# Fitting a nanobody to the helical face of a winged helix-turn-helix domain

This site posed a problem of mixed chemistry. Acidic, basic and amide side chains lay among small hydrophobic patches, so a binder had to cover nonpolar surface while finding partners for the polar groups it took out of water. The target was a winged helix-turn-helix domain-containing protein from Gammaproteobacteria, and the binder was a nanobody.

Target sequence: MSASRTKTSFYRRLLLAHLIEQGVNTVPKLEAEIGIPRRTAQDTINAMADLDIQCEFVGANKDGYYRINHWGAVNPQWVNQQISQIRQVLGYCG

Starting nanobody: EVQLVESGGGLVQPGRSLTLSCAASGFISEYIYMGWYRQAPGKQRELVAAIVSRIIDYADSVKGRFTISRDNAKNSIYLQMNSLRPEDTALYYCARRQYVSYGSPYEYWGQGTQVTVSS

Predicted complex (target, then binder):
């Protein structure tokens, strides 16, 4: 059973926002944690704004990191409670 | 609120080892940041080691000597401290991050466990 493209795109943005909030906050760390290509991570971060999730790059280039400034209308506690299911739907279980 | 209780501190000679434990009073997902911090007298609290899932960070001063690990079944994290030095003397705190409905998450802290390294 596969999830829709809309659902997987939505869930990926939630997952990366959660990971960044929890300290997996550079593209290399995101690649190491869930095995996605760098471009996918960067595109997903850039697409967080479509959900009104404000994600900021802090610092300079290779020494910087991402930070979630505002979750918008998204409930981060719900995301946290569902994080294992979100990872499973995306195929990032492990 | 899930509480954190540190244990395993003590007085040890330089070059020896200790293992610190941090037990949570309830479930904490492996996808939630947990970490060890320390504070020596007259100094600011500093990060020692942090873990979220498979991502681990260490302070430069402890790399190669300390190892953080997590046992999800026991809701616990550990800090294996090898080759202890007098400058490792500090109160060691366990911390976890907590989401709030609005705003940035904040860290909850345990009470700490004292590690003293001296002859």
């Amino acid at each position: 059973m596969s999830a829709s493209r809309t659902k997987t795109s939505f869930y990926r943005r939630l997952l990366l926002a959660h990971l960044i909030e929890q300290g997996v906050n550079t593209v290399p760390k995101l690649e190491a944690e869930i095995g996605i290509p760098r471009r996918t991570a960067q595109d997903t971060i850039n697409a967080m704004a479509d959900l009104d999730i404000q994600c900021e790059f802090v610092g300079a280039n290779k020494d910087g990191y991402y930070r979630i400034n505002h979750w918008g209308a998204v409930n981060p506690q719900w995301v946290n409670q569902q994080i294992s299911q979100i990872r499973q739907v995306l195929g990032y279980c492990g | 609120e899930v509480q954190l209780v540190e244990s395993g501190g003590g007085l040890v000679q330089p070059g020896r080892s200790l293992t610190l434990s941090c037990a949570a009073s309830g479930f904490i997902s492996e996808y939630i940041y947990m970490g060890w911090y320390r504070q020596a007298p007259g100094k600011q609290r500093e990060l020692v080691a942090a873990i979220v899932s498979r991502i681990i960070d260490y302070a430069d001063s402890v790399k190669g000597r300390f190892t953080i690990s997590r046992d999800n079944a026991k809701n616990s994290i550990y800090l294996q401290m090898n080759s202890l030095r007098p400058e490792d003397t500090a109160l060691y705190y366990c911390a976890r991050r907590q989401y709030v409905s609005y705003g940035s998450p904040y860290e909850y802290w345990g009470q700490g466990t004292q590690v003293t390294v001296s002859s």

All structures were computed rather than measured, so every effect on binding is a prediction. Residues are numbered sequentially along each chain, not by an antibody scheme. Each trial was built on, and compared with, the best design up to that point, called the current lead.

## The CDR1 tyrosine and the CDR2 loop

Trial 1 made Y31L in CDR1, which was predicted to impair binding severely. The tyrosine had rested against target I83 and R87 and formed a backbone hydrogen bond with H18. With leucine, the nanobody could not be placed reliably. Hydrophobicity alone was apparently insufficient, perhaps because a broad ring covers isoleucine and the flank of an arginine better than a shorter, branched chain.

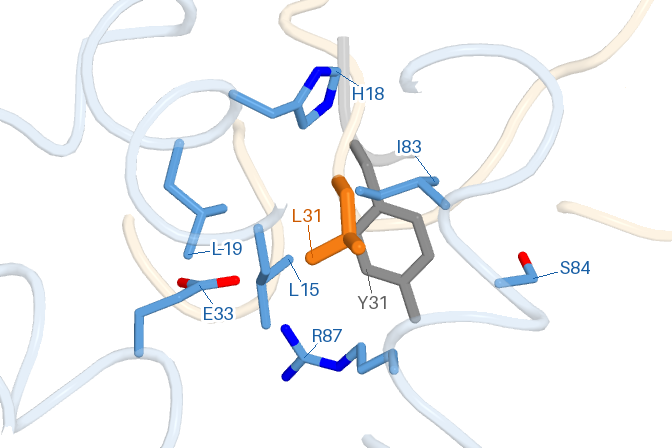
Y31L near target H18, I83 and R87, with the old side chain in gray, the new one in orange and target residues in blue. Only one of the repeated predictions is pictured each time, with dashes for its possible hydrogen bonds; the discussion ignores those that don't recur across predictions.

In trial 2, the CDR2 pair V52I and S53Y was far inferior by the score. Binder V52 had touched target V24, and binder S53 had hydrogen-bonded to target E33. No dependable complex emerged. Both substitutions added bulk, so crowding was plausible, but neither could be blamed individually.

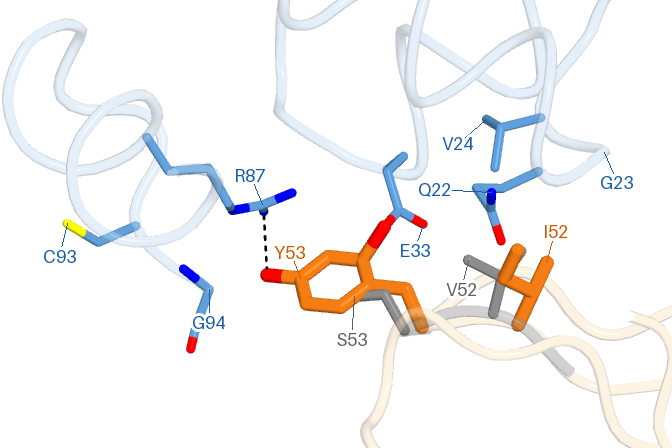
V52I and S53Y with target Q22, V24, E33 and R87.

R54E, also in CDR2, was predicted to impair binding greatly in trial 3. The arginine had engaged target E33 through a salt bridge, packing and a backbone hydrogen bond, and had also bonded to the backbone of target G94. The variant's binding mode was unresolved. Glutamate might have suited nearby target R87, but it probably faced repulsion from E33.

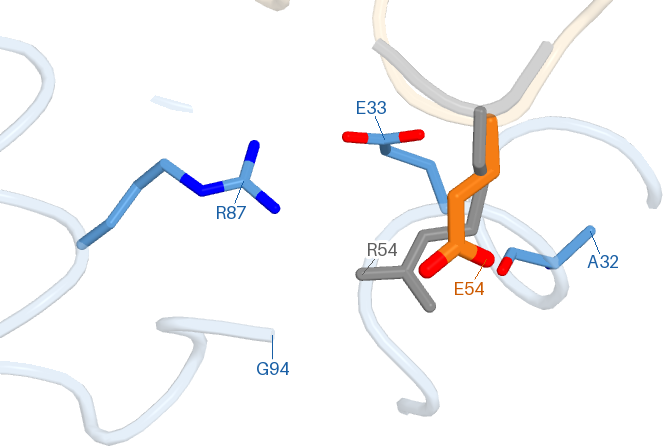
R54E overlaid on the current lead's pose, beside target E33, R87 and G94.

## CDR3 around target E21

Trial 4 combined R97Y and Y102H in CDR3 and proved much inferior by the score. Binder R97 had donated a hydrogen bond to the backbone of target E21, whereas Y102 had no persistent partner. The variant gave no trustworthy placement. Loss of the long arginine donor was the likelier cause, though the pairing left that unproven.

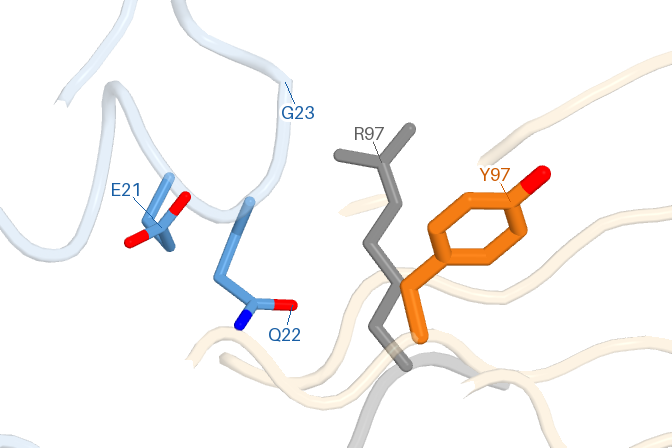
R97Y superimposed on the current lead's pose, near target E21, Q22 and G23.

P105A, further along CDR3, was predicted to improve binding in trial 5 and was carried forward. Alanine kept the proline's contact with target E21 and added a backbone hydrogen bond to it. Meanwhile, binder R97 took over from Y99 in packing against target Q22. Replacing proline frees a backbone NH and relaxes the local geometry, either of which may have helped the loop settle.

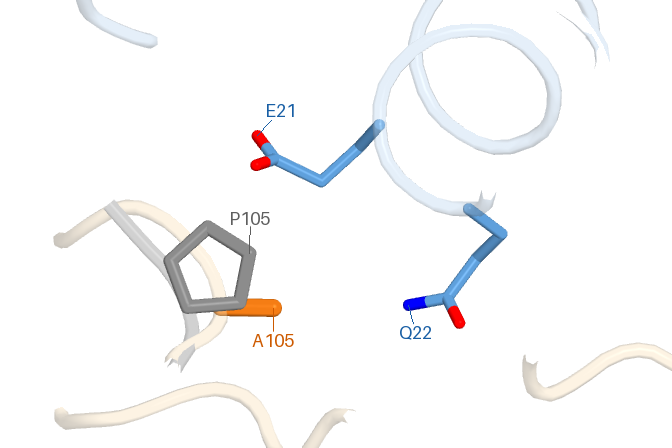
P105A beside target E21 and Q22.

Trial 6 introduced R97H and A105W, and the result was far inferior by the score to the current lead. Binder R97 had been contacting target E21 and Q22, with A105 also against E21, and no reliable arrangement replaced this one. Histidine may have been too short, tryptophan too large, or both.

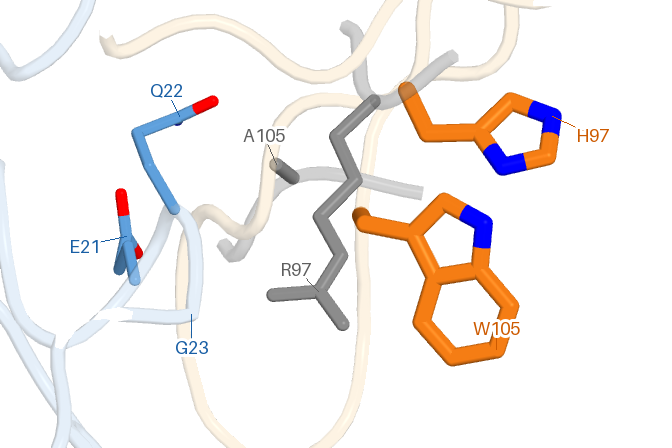
R97H and A105W with target E21, Q22 and G23.

Pairing Y31Q in CDR1 with R97L in trial 7 was predicted to impair binding sharply. It removed both the ring lying against target I83 and R87 and the donor to the target E21 backbone. The complex could not be modelled with confidence. This agreed with earlier trials at both positions without separating their contributions.

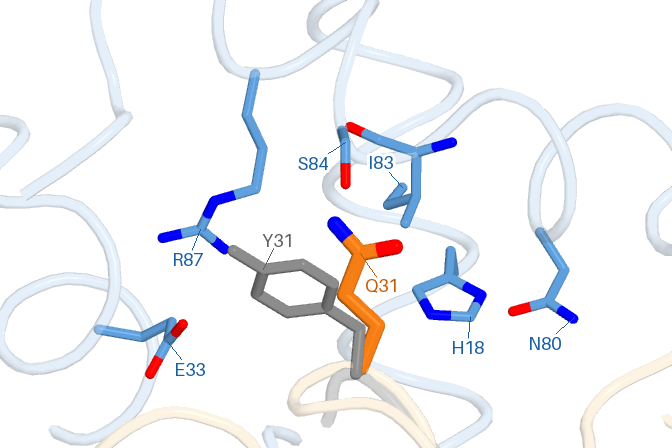
Y31Q laid onto the current lead's pose, among target H18, I83 and R87.

## The target E33 patch and the CDR3 tip

In trial 8, I55S in CDR2 together with S101T in CDR3 was inferior by the score. Isoleucine had nestled among target V24, K29, A32 and E33, a patch that serine only grazed. Binder R54 lost its salt bridge to E33, although V52 gained contact with target Q22. Position 101 merely brushed target Q77 before and after, which pointed to the lost isoleucine packing as the more probable cause.

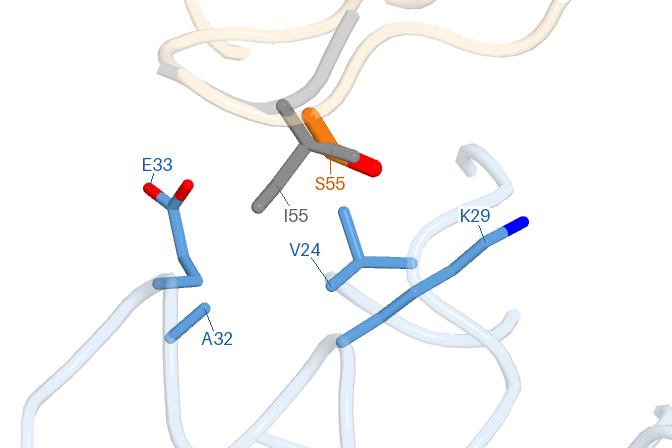
I55S facing target V24, K29, A32 and E33.

Trial 9 tested R54S, with a large predicted impairment of binding. Serine lacked the charge and reach with which arginine had linked target E33 and the G94 backbone, and no convincing complex was found. Since a neutral replacement also fared badly, repulsion was unlikely to be the whole explanation for R54E. The arginine's own interactions seemed to matter.

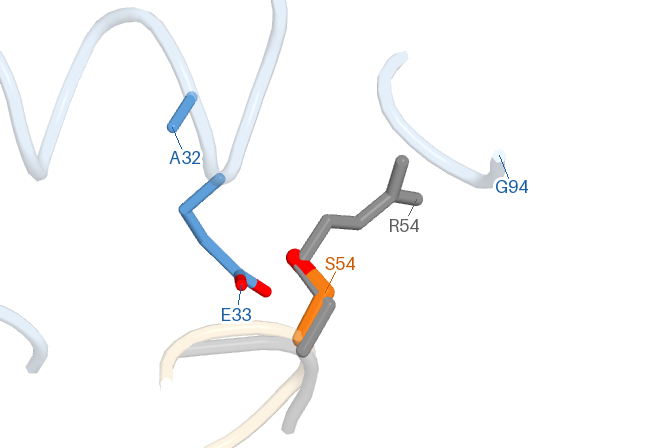
R54S overlaid on the current lead's pose, near target A32, E33 and G94.

The CDR3 substitutions V100G and Y102Q of trial 10 were superior by the score, and both joined P105A in the current lead. Position 100 only skimmed target Q77 as either residue, and glutamine gave up the contact that Y102 had by then made with target N75. These contacts did not explain the gain, and neither substitution was tested alone.

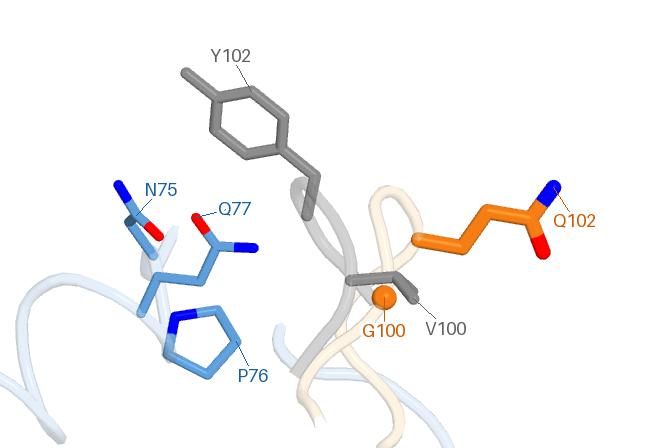
V100G and Y102Q alongside target N75, P76 and Q77.

## Target K29 and the surface around Q22

Trial 11 joined Y33F in CDR1 with D57P in CDR2 and was predicted to impair binding heavily. Phenylalanine preserved the tyrosine's packing and backbone hydrogen bond with target Q22. Proline, however, lost the aspartate's salt bridge to target K29, and the bridge from binder R54 to target E33 also disappeared. Suspicion therefore fell on proline, which may have distorted CDR2 as well as removing a charge.

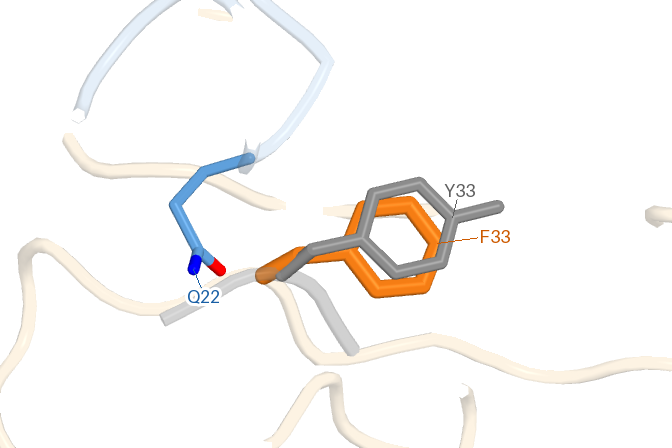
Y33F next to target Q22.

D57E in trial 12 was about level by the score, so the current lead kept its aspartate. Glutamate maintained the salt bridge with target K29 and added some packing against it. Negative charge appeared to count for more here than side-chain length.

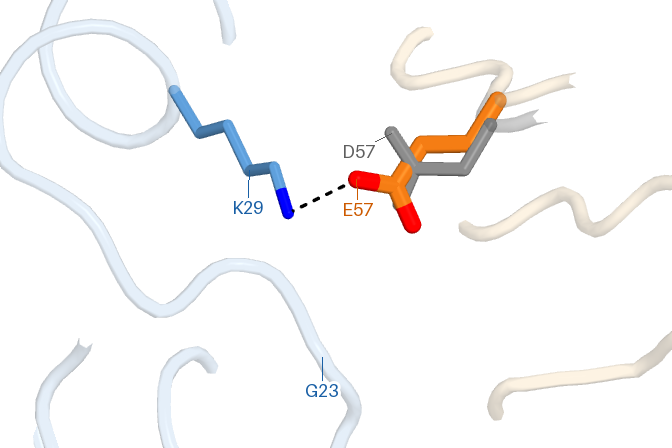
D57E with target G23 and K29.

Trial 13 placed Y99L and A105N in CDR3, giving a variant greatly inferior by the score. Binder Y99 had hydrogen-bonded to target H18 and Q22, made a backbone hydrogen bond with Q77, and lain against H18, E21, W71, P76, Q77 and N80. Binder A105 had touched target E21. The variant's position on the target was uncertain. Leucine offers neither a ring nor a hydroxyl, a plausible explanation, although the asparagine may have contributed.

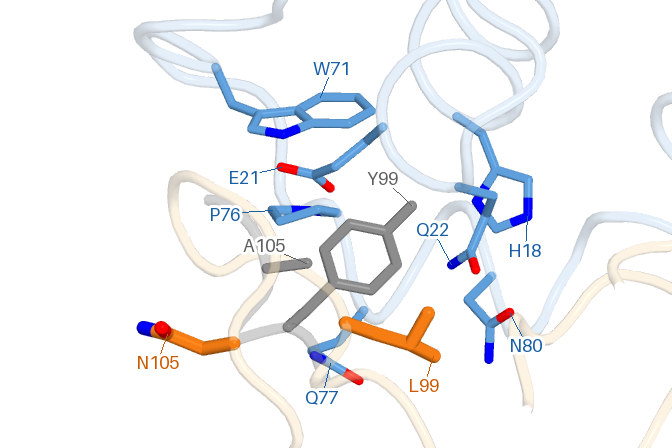
Y99L and A105N amid target H18, E21, Q22, W71, P76 and N80.

With D57R in trial 14, binding was predicted to be severely impaired. The acidic partner of target K29 became a positive side chain, and no credible docked structure remained. Charge repulsion would fit both this result and the tolerance of glutamate.

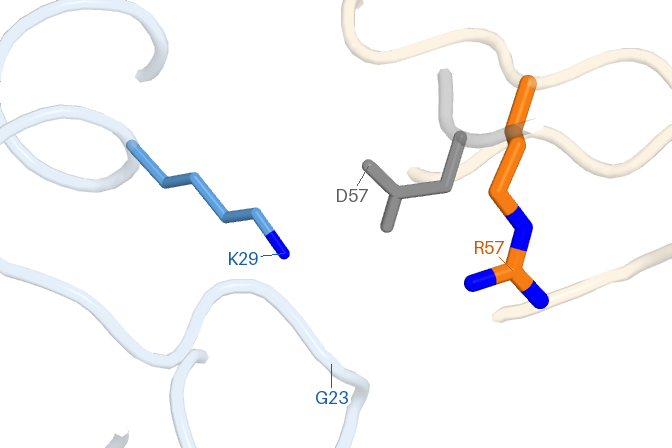
D57R near target G23 and K29.

I55Y, in trial 15, came out far inferior by the score. Tyrosine still lay against target V24, K29 and E33 and added a backbone hydrogen bond with E33, but lost contact with A32. The salt bridges from binder R54 and D57 both vanished. Taken with I55S, this suggested that a medium-sized hydrophobic residue held the neighbouring charges in register.

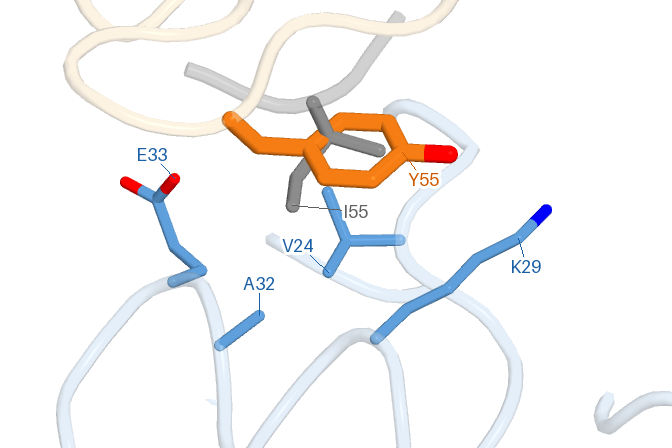
I55Y against target V24, K29, A32 and E33.

Trial 16 made Y33R in CDR1, which was predicted to improve binding and was kept. Arginine retained the backbone hydrogen bond and packing with target Q22 and extended the contact to G23. No new salt bridge appeared, so the benefit may have come from reach and flexibility.

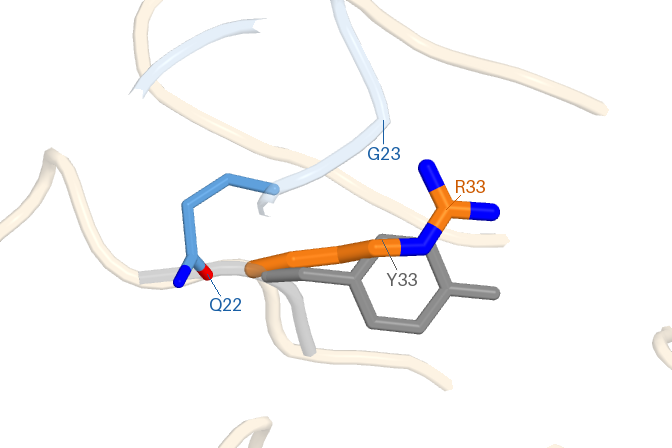
Y33R beside target Q22 and G23.

## The whole interface

The best design overall carried Y33R, V100G, Y102Q and P105A. It was far superior to the start by the score, and its interface was predicted with confidence.

Final nanobody: EVQLVESGGGLVQPGRSLTLSCAASGFISEYIRMGWYRQAPGKQRELVAAIVSRIIDYADSVKGRFTISRDNAKNSIYLQMNSLRPEDTALYYCARRQYGSQGSAYEYWGQGTQVTVSS

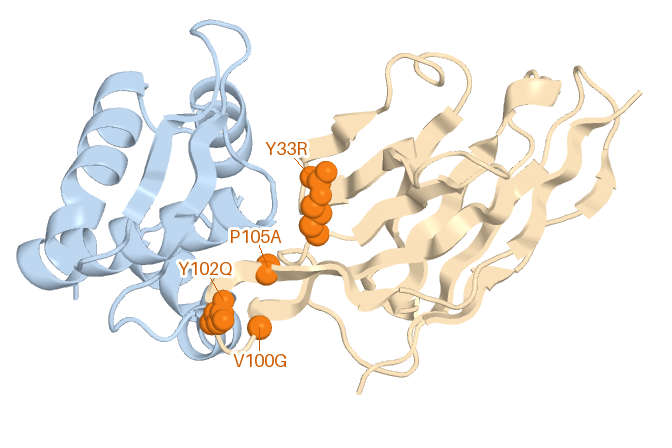
The final complex, with the target in pale blue, the binder in pale orange and side chains that differ from the start as orange spheres.

In CDR2, the predictions favored complementary charges around a compact hydrophobic residue: arginine at binder position 54 for target E33, an acid at 57 for target K29, and isoleucine at 55 between them. They also favored tyrosine at 31 against target I83 and R87, and arginine at 33 along target Q22 and G23.

In CDR3, they preferred alanine to proline at 105 beside target E21, and favored G100 with Q102 as a pair. Tyrosine at 99, combining packing with hydrogen bonds, and arginine at 97, reaching the target backbone, also appeared to carry the interface, although that evidence came from double substitutions.

The changes to avoid, on these predictions, were reversing either CDR2 charge, shortening R54, trading Y31 for leucine and putting a bulky ring at 55. Paired trials also cautioned against proline at 57, serine at 55 and added bulk at 52, 53 or 105.